The target is a copper-binding protein from Pseudomonadota, possibly a single domain of it. Its binding site spans several strands and adjoining loops, where a methionine-rich patch and exposed backbone lie beside basic side chains.

Target sequence: MTFLARTLLAAWLAVSFAASSHAQATQTSASADEAMSSGEVRKIDRSAGKLTIKHGPLRNLGMGGMTMAFRVQDPAMLDAVQVGDRIRFVAEQPNGQLTVTRIEKQN

Starting design, a 64-residue helical minibinder: SVRELFSDDVIEMAVESALMQPGRFEETVRLFLKYQGVRASEAQIQLLFDYLRREYPEADPNFQ

This is the structural model for those sequences.
Amino acid sequence: MTFLARTLLAAWLAVSFAASSHAQATQTSASADEAMSSGEVRKIDRSAGKLTIKHGPLRNLGMGGMTMAFRVQDPAMLDAVQVGDRIRFVAEQPNGQLTVTRIEKQN
Amino acid sequence: SVRELFSDDVIEMAVESALMQPGRFEETVRLFLKYQGVRASEAQIQLLFDYLRREYPEADPNFQ
Repeated sequence: MTFLARTLLAAWLAVSFAASSHAQATQTSASADEAMSSGEVRKIDRSAGKLTIKHGPLRNLGMGGMTMAFRVQDPAMLDAVQVGDRIRFVAEQPNGQLTVTRIEKQN
Repeated sequence: SVRELFSDDVIEMAVESALMQPGRFEETVRLFLKYQGVRASEAQIQLLFDYLRREYPEADPNFQ
């Protein structure tokens, strides 16, 4: 393994661990199911990193059910779902903008 | 101009959300601005709606 590969992996892991550390601290004190909301994927825009979801209430945000565009925190999340899928997800406002921070395909 | 009051990304996402909810276009835009933390006066919001009606005239059957 080259020095560059280790450096990139460490930097990537550090960023992931910062996000995971925040989630891990939250995970230790609360379950992900308590923060998650339900929805259906209406549109995926991979180039813009956006996901349009028809969702029920977002209790952590005090938002009622509607269809809304969200940014995704990790572009790989867009690979986990397809248009028409039922999903569970967490939306937050890390930079003041609606962002999906966790997503799971619902069977 | 409206684009100086609202970022292009906010406008695009608000429109994208509102197009999915025909008959609730203005309500959806207002909610989107609220949950994006965008502070706007009623006068600024009406300027945005006038712009959106002109730029996206087919966005909602009731928009006319």

All structures and outcomes here come from computation, not from measurement. Each mutant is made from, and compared with, the best design so far, called the parent. Swaps are always in the binder.

The first mutant, E16L, replaces a helix 1 glutamate that forms a salt bridge with target K43. It is expected to hurt greatly. No reliable pose emerges, plausibly because leucine cannot pair with this charged surface.

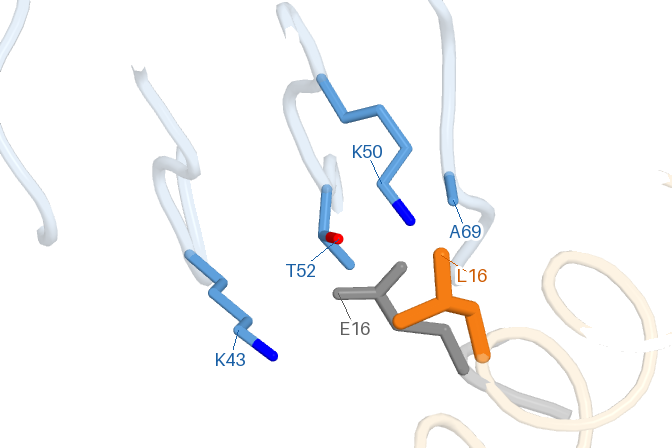
E16L overlaid on the parent's pose, with the old side chain gray, the new one orange and target K43, K50, T52 and A69 blue. Here and below, any dashes link polar atoms that lie close in one sampled model; the discussion ignores those that don't recur across predictions.

In D9E+E12A+Q36L, the original D9 pairs with target R71, E12 grazes target K50, and Q36 rests on target Q97 and L98, hydrogen-bonding to the latter's backbone. Together the swaps are expected to hurt badly. The binder cannot be placed with confidence, and no single swap can be blamed.

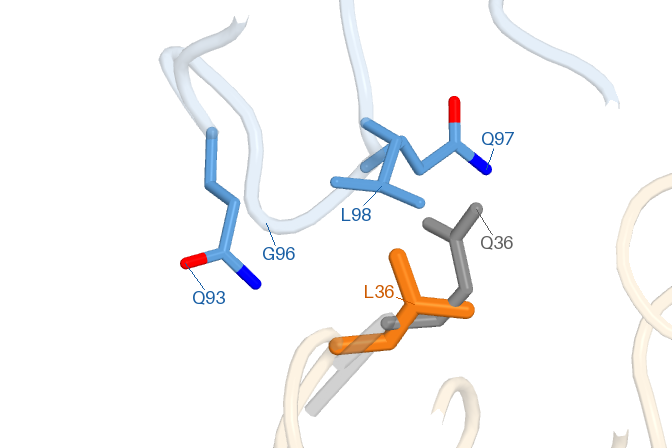
Q36L overlaid on the parent's pose near target Q93, G96, Q97 and L98.

Q21H+F32V+L52I alters loop residue Q21, which contacts target M66 and T67; helix 2 residue F32, which lies on target M68; and helix 3 residue L52, which lacks steady target contact. The combination is expected to help and becomes the parent. H21 keeps a hydrogen bond to the target's T67 backbone, V32 only brushes M68, and binder S17 loses its bond to the target's A69 backbone. These contacts do not explain the gain.

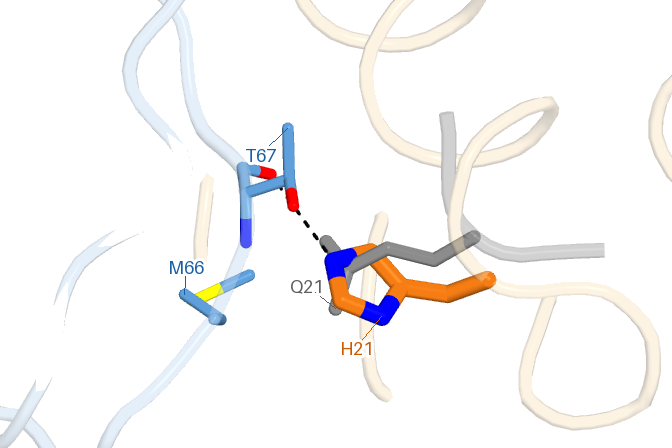
Q21H beside target M66 and T67.

Y35V removes a helix 2 ring that lies against target M63 and hydrogen-bonds to the backbone of L61 and G62. This swap is expected to hurt. Valine touches target M63 and L98 and keeps the main-chain bonds to Q93 and L98, but probably lacks the reach and hydroxyl needed to engage the loop fully.

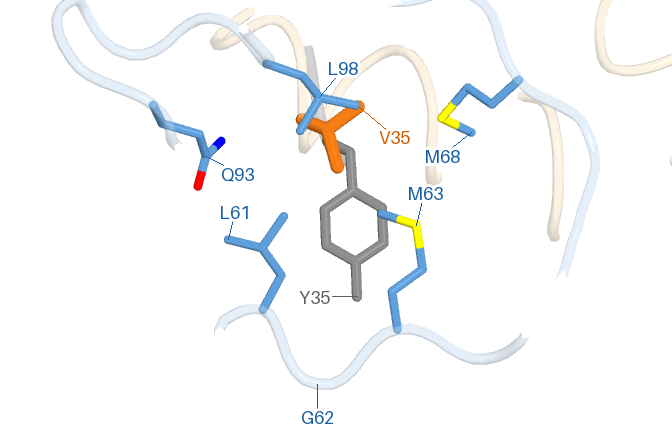
Y35V among target L61, G62, M63, M68, Q93 and L98.

R39P changes a loop arginine with no lasting target contact. It is expected to help and is carried forward. Proline makes no steady contact either, so any benefit may be indirect, perhaps through a stiffer loop or less positive charge.

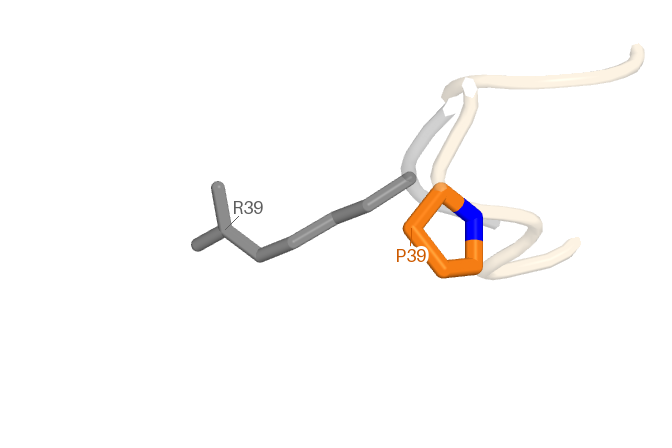
R39P, with no target residue close enough to show.

Helix 1 residue S17, which now hydrogen-bonds to the target's T67 backbone, is replaced in S17K. The change is expected to hurt severely. No dependable pose results, suggesting that a long, positive side chain fits poorly where serine approaches the strand.

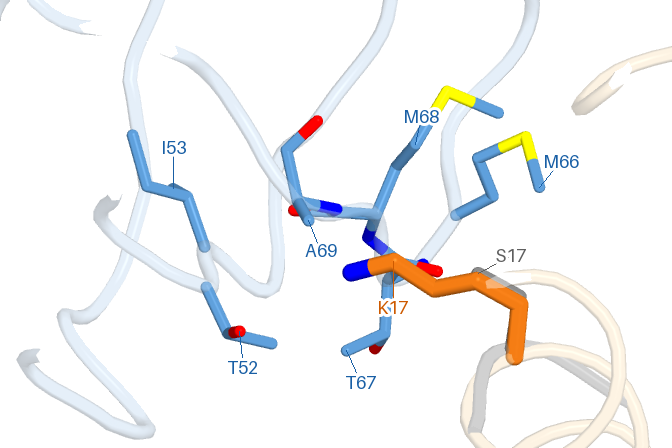
S17K overlaid on the parent's pose near target T52, I53 and M66 through A69.

L31Y swaps a helix 2 leucine resting on target M66. It is expected to hurt greatly. Tyrosine touches both M63 and M66 of the target, so lost contact is not the explanation; its ring may be awkward to accommodate.

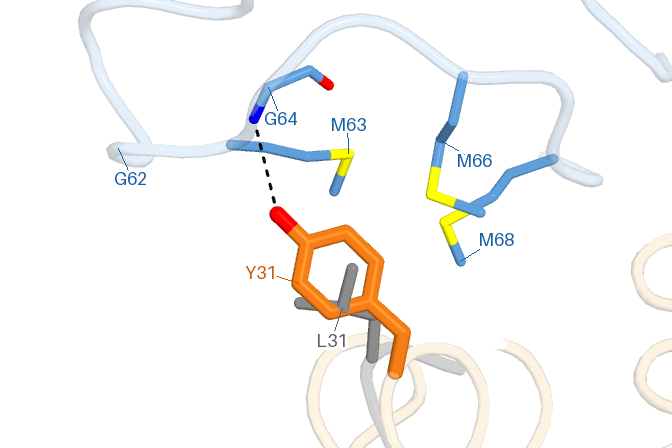
L31Y beside target M63, M66 and M68.

M13A+A14L+H21N changes M13, which contacts target A69; A14, which has no steady target partner; and H21, which meets target M66 and the T67 backbone. The set is expected to hurt substantially. N21 retains the backbone bond, but neither A13 nor L14 holds a target contact, and binder D9, E16 and S17 each lose a polar interaction. Lost methionine packing could contribute, though the swaps are not separated.

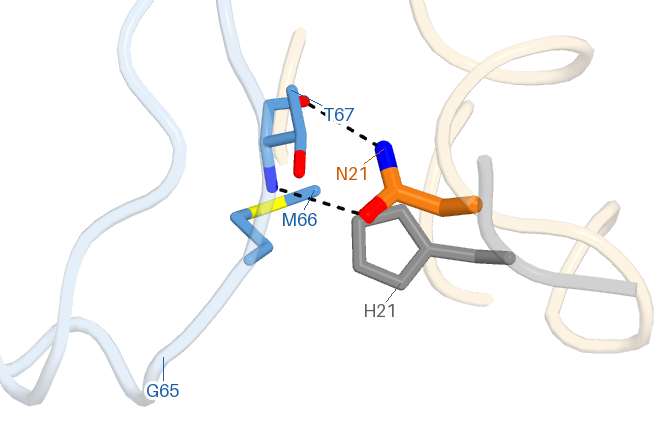
H21N beside target G65, M66 and T67.

In M13L+H21Y+Y35N, M13 and H21 start with those same partners, while Y35 touches target L61, M63, Q93 and L98. These swaps are expected to hurt badly. The binder shifts, with L13 on target T67 and M68, Y21 bonded to the target's G65 backbone, and N35 on target M68. Losing the ring at 35 may matter, as Y35V suggests, but its share is unknown.

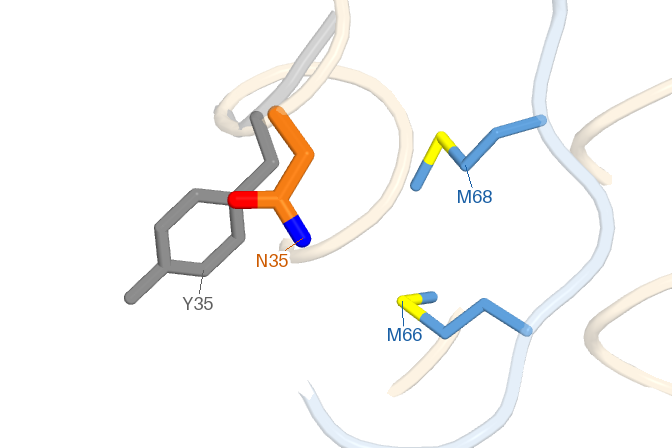
Y35N near target M66 and M68, with the parent overlaid on the new pose.

L47R replaces a helix 3 leucine that makes no steady target contact. The swap is expected to help, and this mutant becomes the parent. R47 also stays off the interface, yet the pose moves: binder D9 trades target K50 for K43, binder M13 gains target T67 and M68, and binder E16 loses its bonds to target K43 and T52. Why a remote arginine favors this arrangement is unclear.

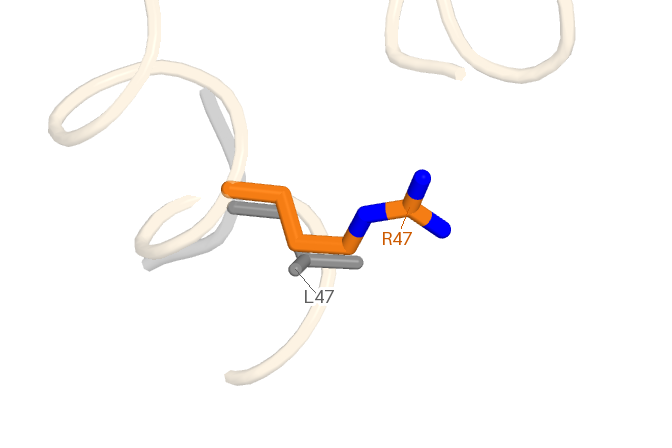
L47R with the parent overlaid on the new pose and no target residue within drawing range.

Q36L, now alone, removes a helix 2 amide that in this pose lies against target M68 and A69 and hydrogen-bonds to the A69 backbone. It is expected to hurt greatly. The mutant has no reliable placement, possibly because leucine's side chain cannot make that bond.

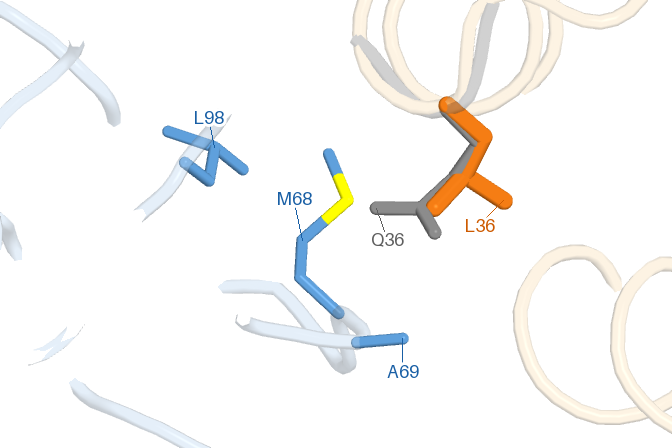
Q36L overlaid on the parent's pose near target M68, A69 and L98.

Q36E turns the same backbone-bonding glutamine into an acid. This too is expected to hurt severely. In a shifted pose, E36 pairs with target R71, touches Q97 and bonds to the L98 backbone. Glutamate's charged side chain cannot donate a hydrogen bond, which may explain its departure from target A69.

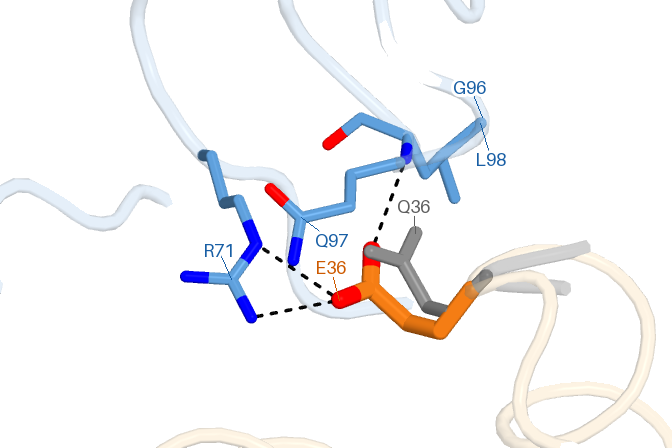
Q36E near target R71, G96, Q97 and L98, with the parent overlaid on the new pose.

H21N by itself replaces a histidine now bonded to the target's G65 backbone. It is expected to make little difference, and the parent keeps H21. The pose shifts, and asparagine contacts target M66 and bonds to the T67 backbone. One backbone bond apparently substitutes for another, hinting that M13A or A14L drove the earlier loss, although that parent differed.

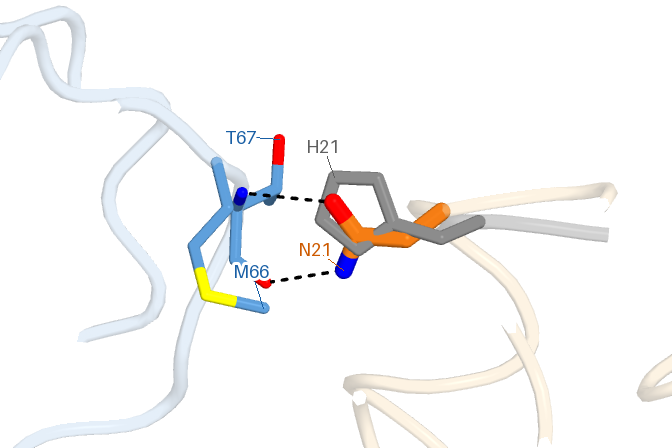
H21N near target M66 and T67, with the parent overlaid on the new pose.

E16I removes a glutamate that now forms a salt bridge with target R42 and a hydrogen bond with T67. The swap is expected to hurt greatly. Isoleucine settles on target T52 in a shifted pose that brings binder E12 near the like-charged target D45. As with leucine, a hydrocarbon seems unable to replace the acid's polar interactions.

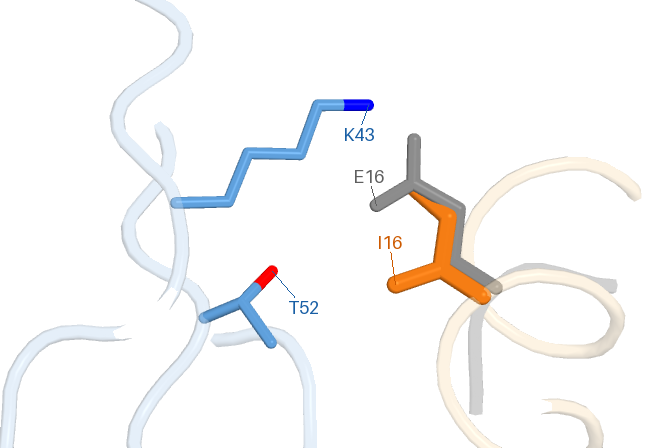
E16I near target K43 and T52, with the parent overlaid on the new pose.

Q36M returns to the glutamine that touches target M68 and bonds to the A69 backbone. Methionine here is expected to hurt badly. It preserves packing against both residues but loses the hydrogen bond. With the leucine and glutamate results, this points to the amide as the important feature.

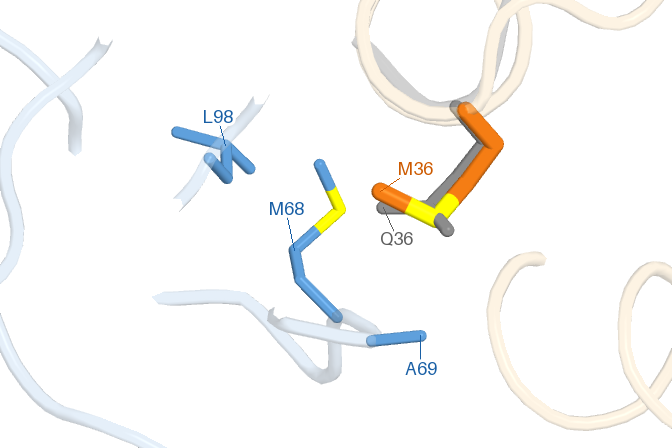
Q36M beside target M68, A69 and L98.

L31I exchanges the leucine on target M66 for its isomer. The change is expected to hurt. Isoleucine reaches target M66 and M68, but the binder moves and its M13 loses target T67 and M68. Taken with L31Y, this suggests that shape matters more here than added contact.

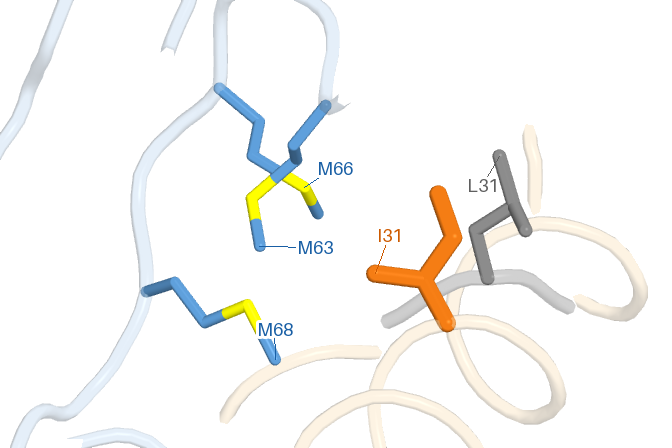
L31I near target M63, M66 and M68.

M20F replaces a helix 1 methionine lying across target K54, G65 and M66. It is expected to hurt. Phenylalanine touches the same residues, so the contacts offer no explanation, though a flexible chain may follow this surface better than a rigid ring.

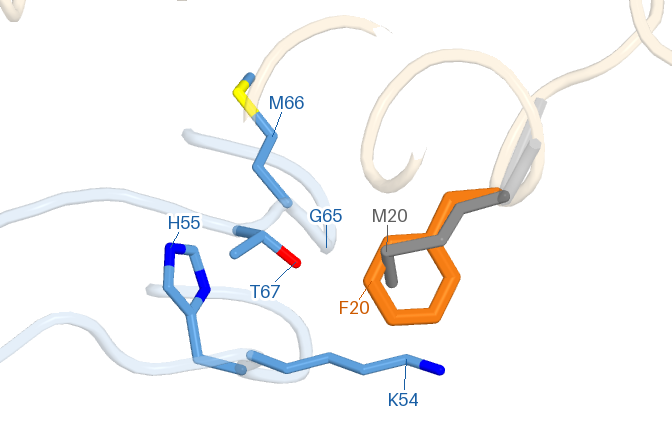
M20F beside target K54, H55, G65, M66 and T67.

D50A removes a helix 3 acid with no persistent target contact. This swap is expected to help and joins the parent. Alanine likewise has no target partner; its stronger preference for helices may stabilize the binder.

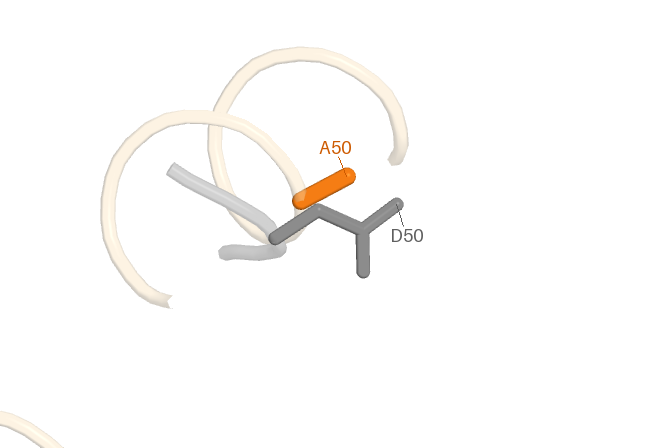
D50A, with no target residue near enough to draw.

M13H replaces the methionine spanning target T67, M68 and A69. It is expected to hurt greatly. Histidine keeps those neighbors and adds target T52, but packing is lost between binder D9 and target K43 and between binder Q36 and target A69. A polar ring probably suits this spot less well than a pliable nonpolar chain.

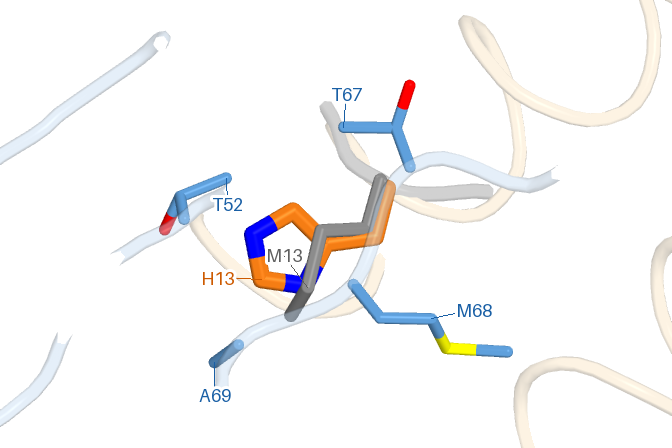
M13H beside target T52, T67, M68 and A69.

The best design overall carries Q21H+F32V+R39P+L47R+D50A+L52I. Its modelled interface is confident, and it is predicted to be far better than the starting design.

Final sequence: SVRELFSDDVIEMAVESALMHPGRFEETVRLVLKYQGVPASEAQIQRLFAYIRREYPEADPNFQ

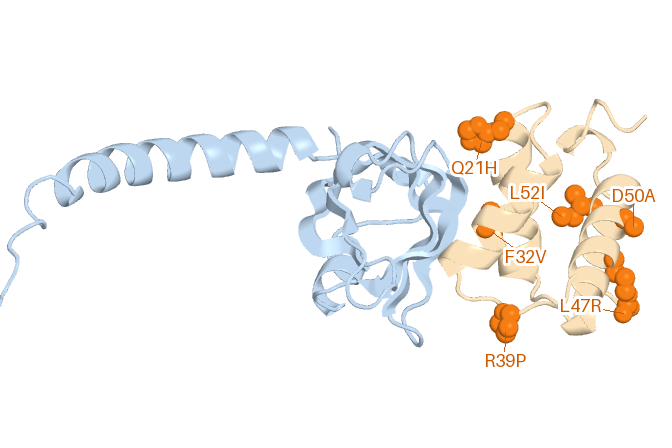
The final complex, with the target pale blue, the binder pale orange and side chains that differ from the start as orange spheres.

The predictions favor a binder that covers the target's methionine patch, hydrogen-bonds to the adjacent backbone and offers acids to the basic rim. On helix 1, acidic D9 and E16 meet target K43 and R42, small polar S17 bonds to the target's T67 backbone, and flexible M13 and M20 lie along target G65 through A69. Loop position 21 accepts histidine or asparagine as a backbone partner. On helix 2, the predictions prefer leucine at 31, tyrosine at 35 against target M63 and M68, and especially glutamine at 36 for the target's A69 backbone, while binder T28 and V32 add packing.

They disfavor hydrophobic replacements for E16, lysine at 17, rings at 13, 20 or 31, a smaller residue at 35 and loss of the amide at 36. Away from the interface they favor P39, R47 and A50, so the binder's loop and third helix are worth varying even where they make no steady contact with the target.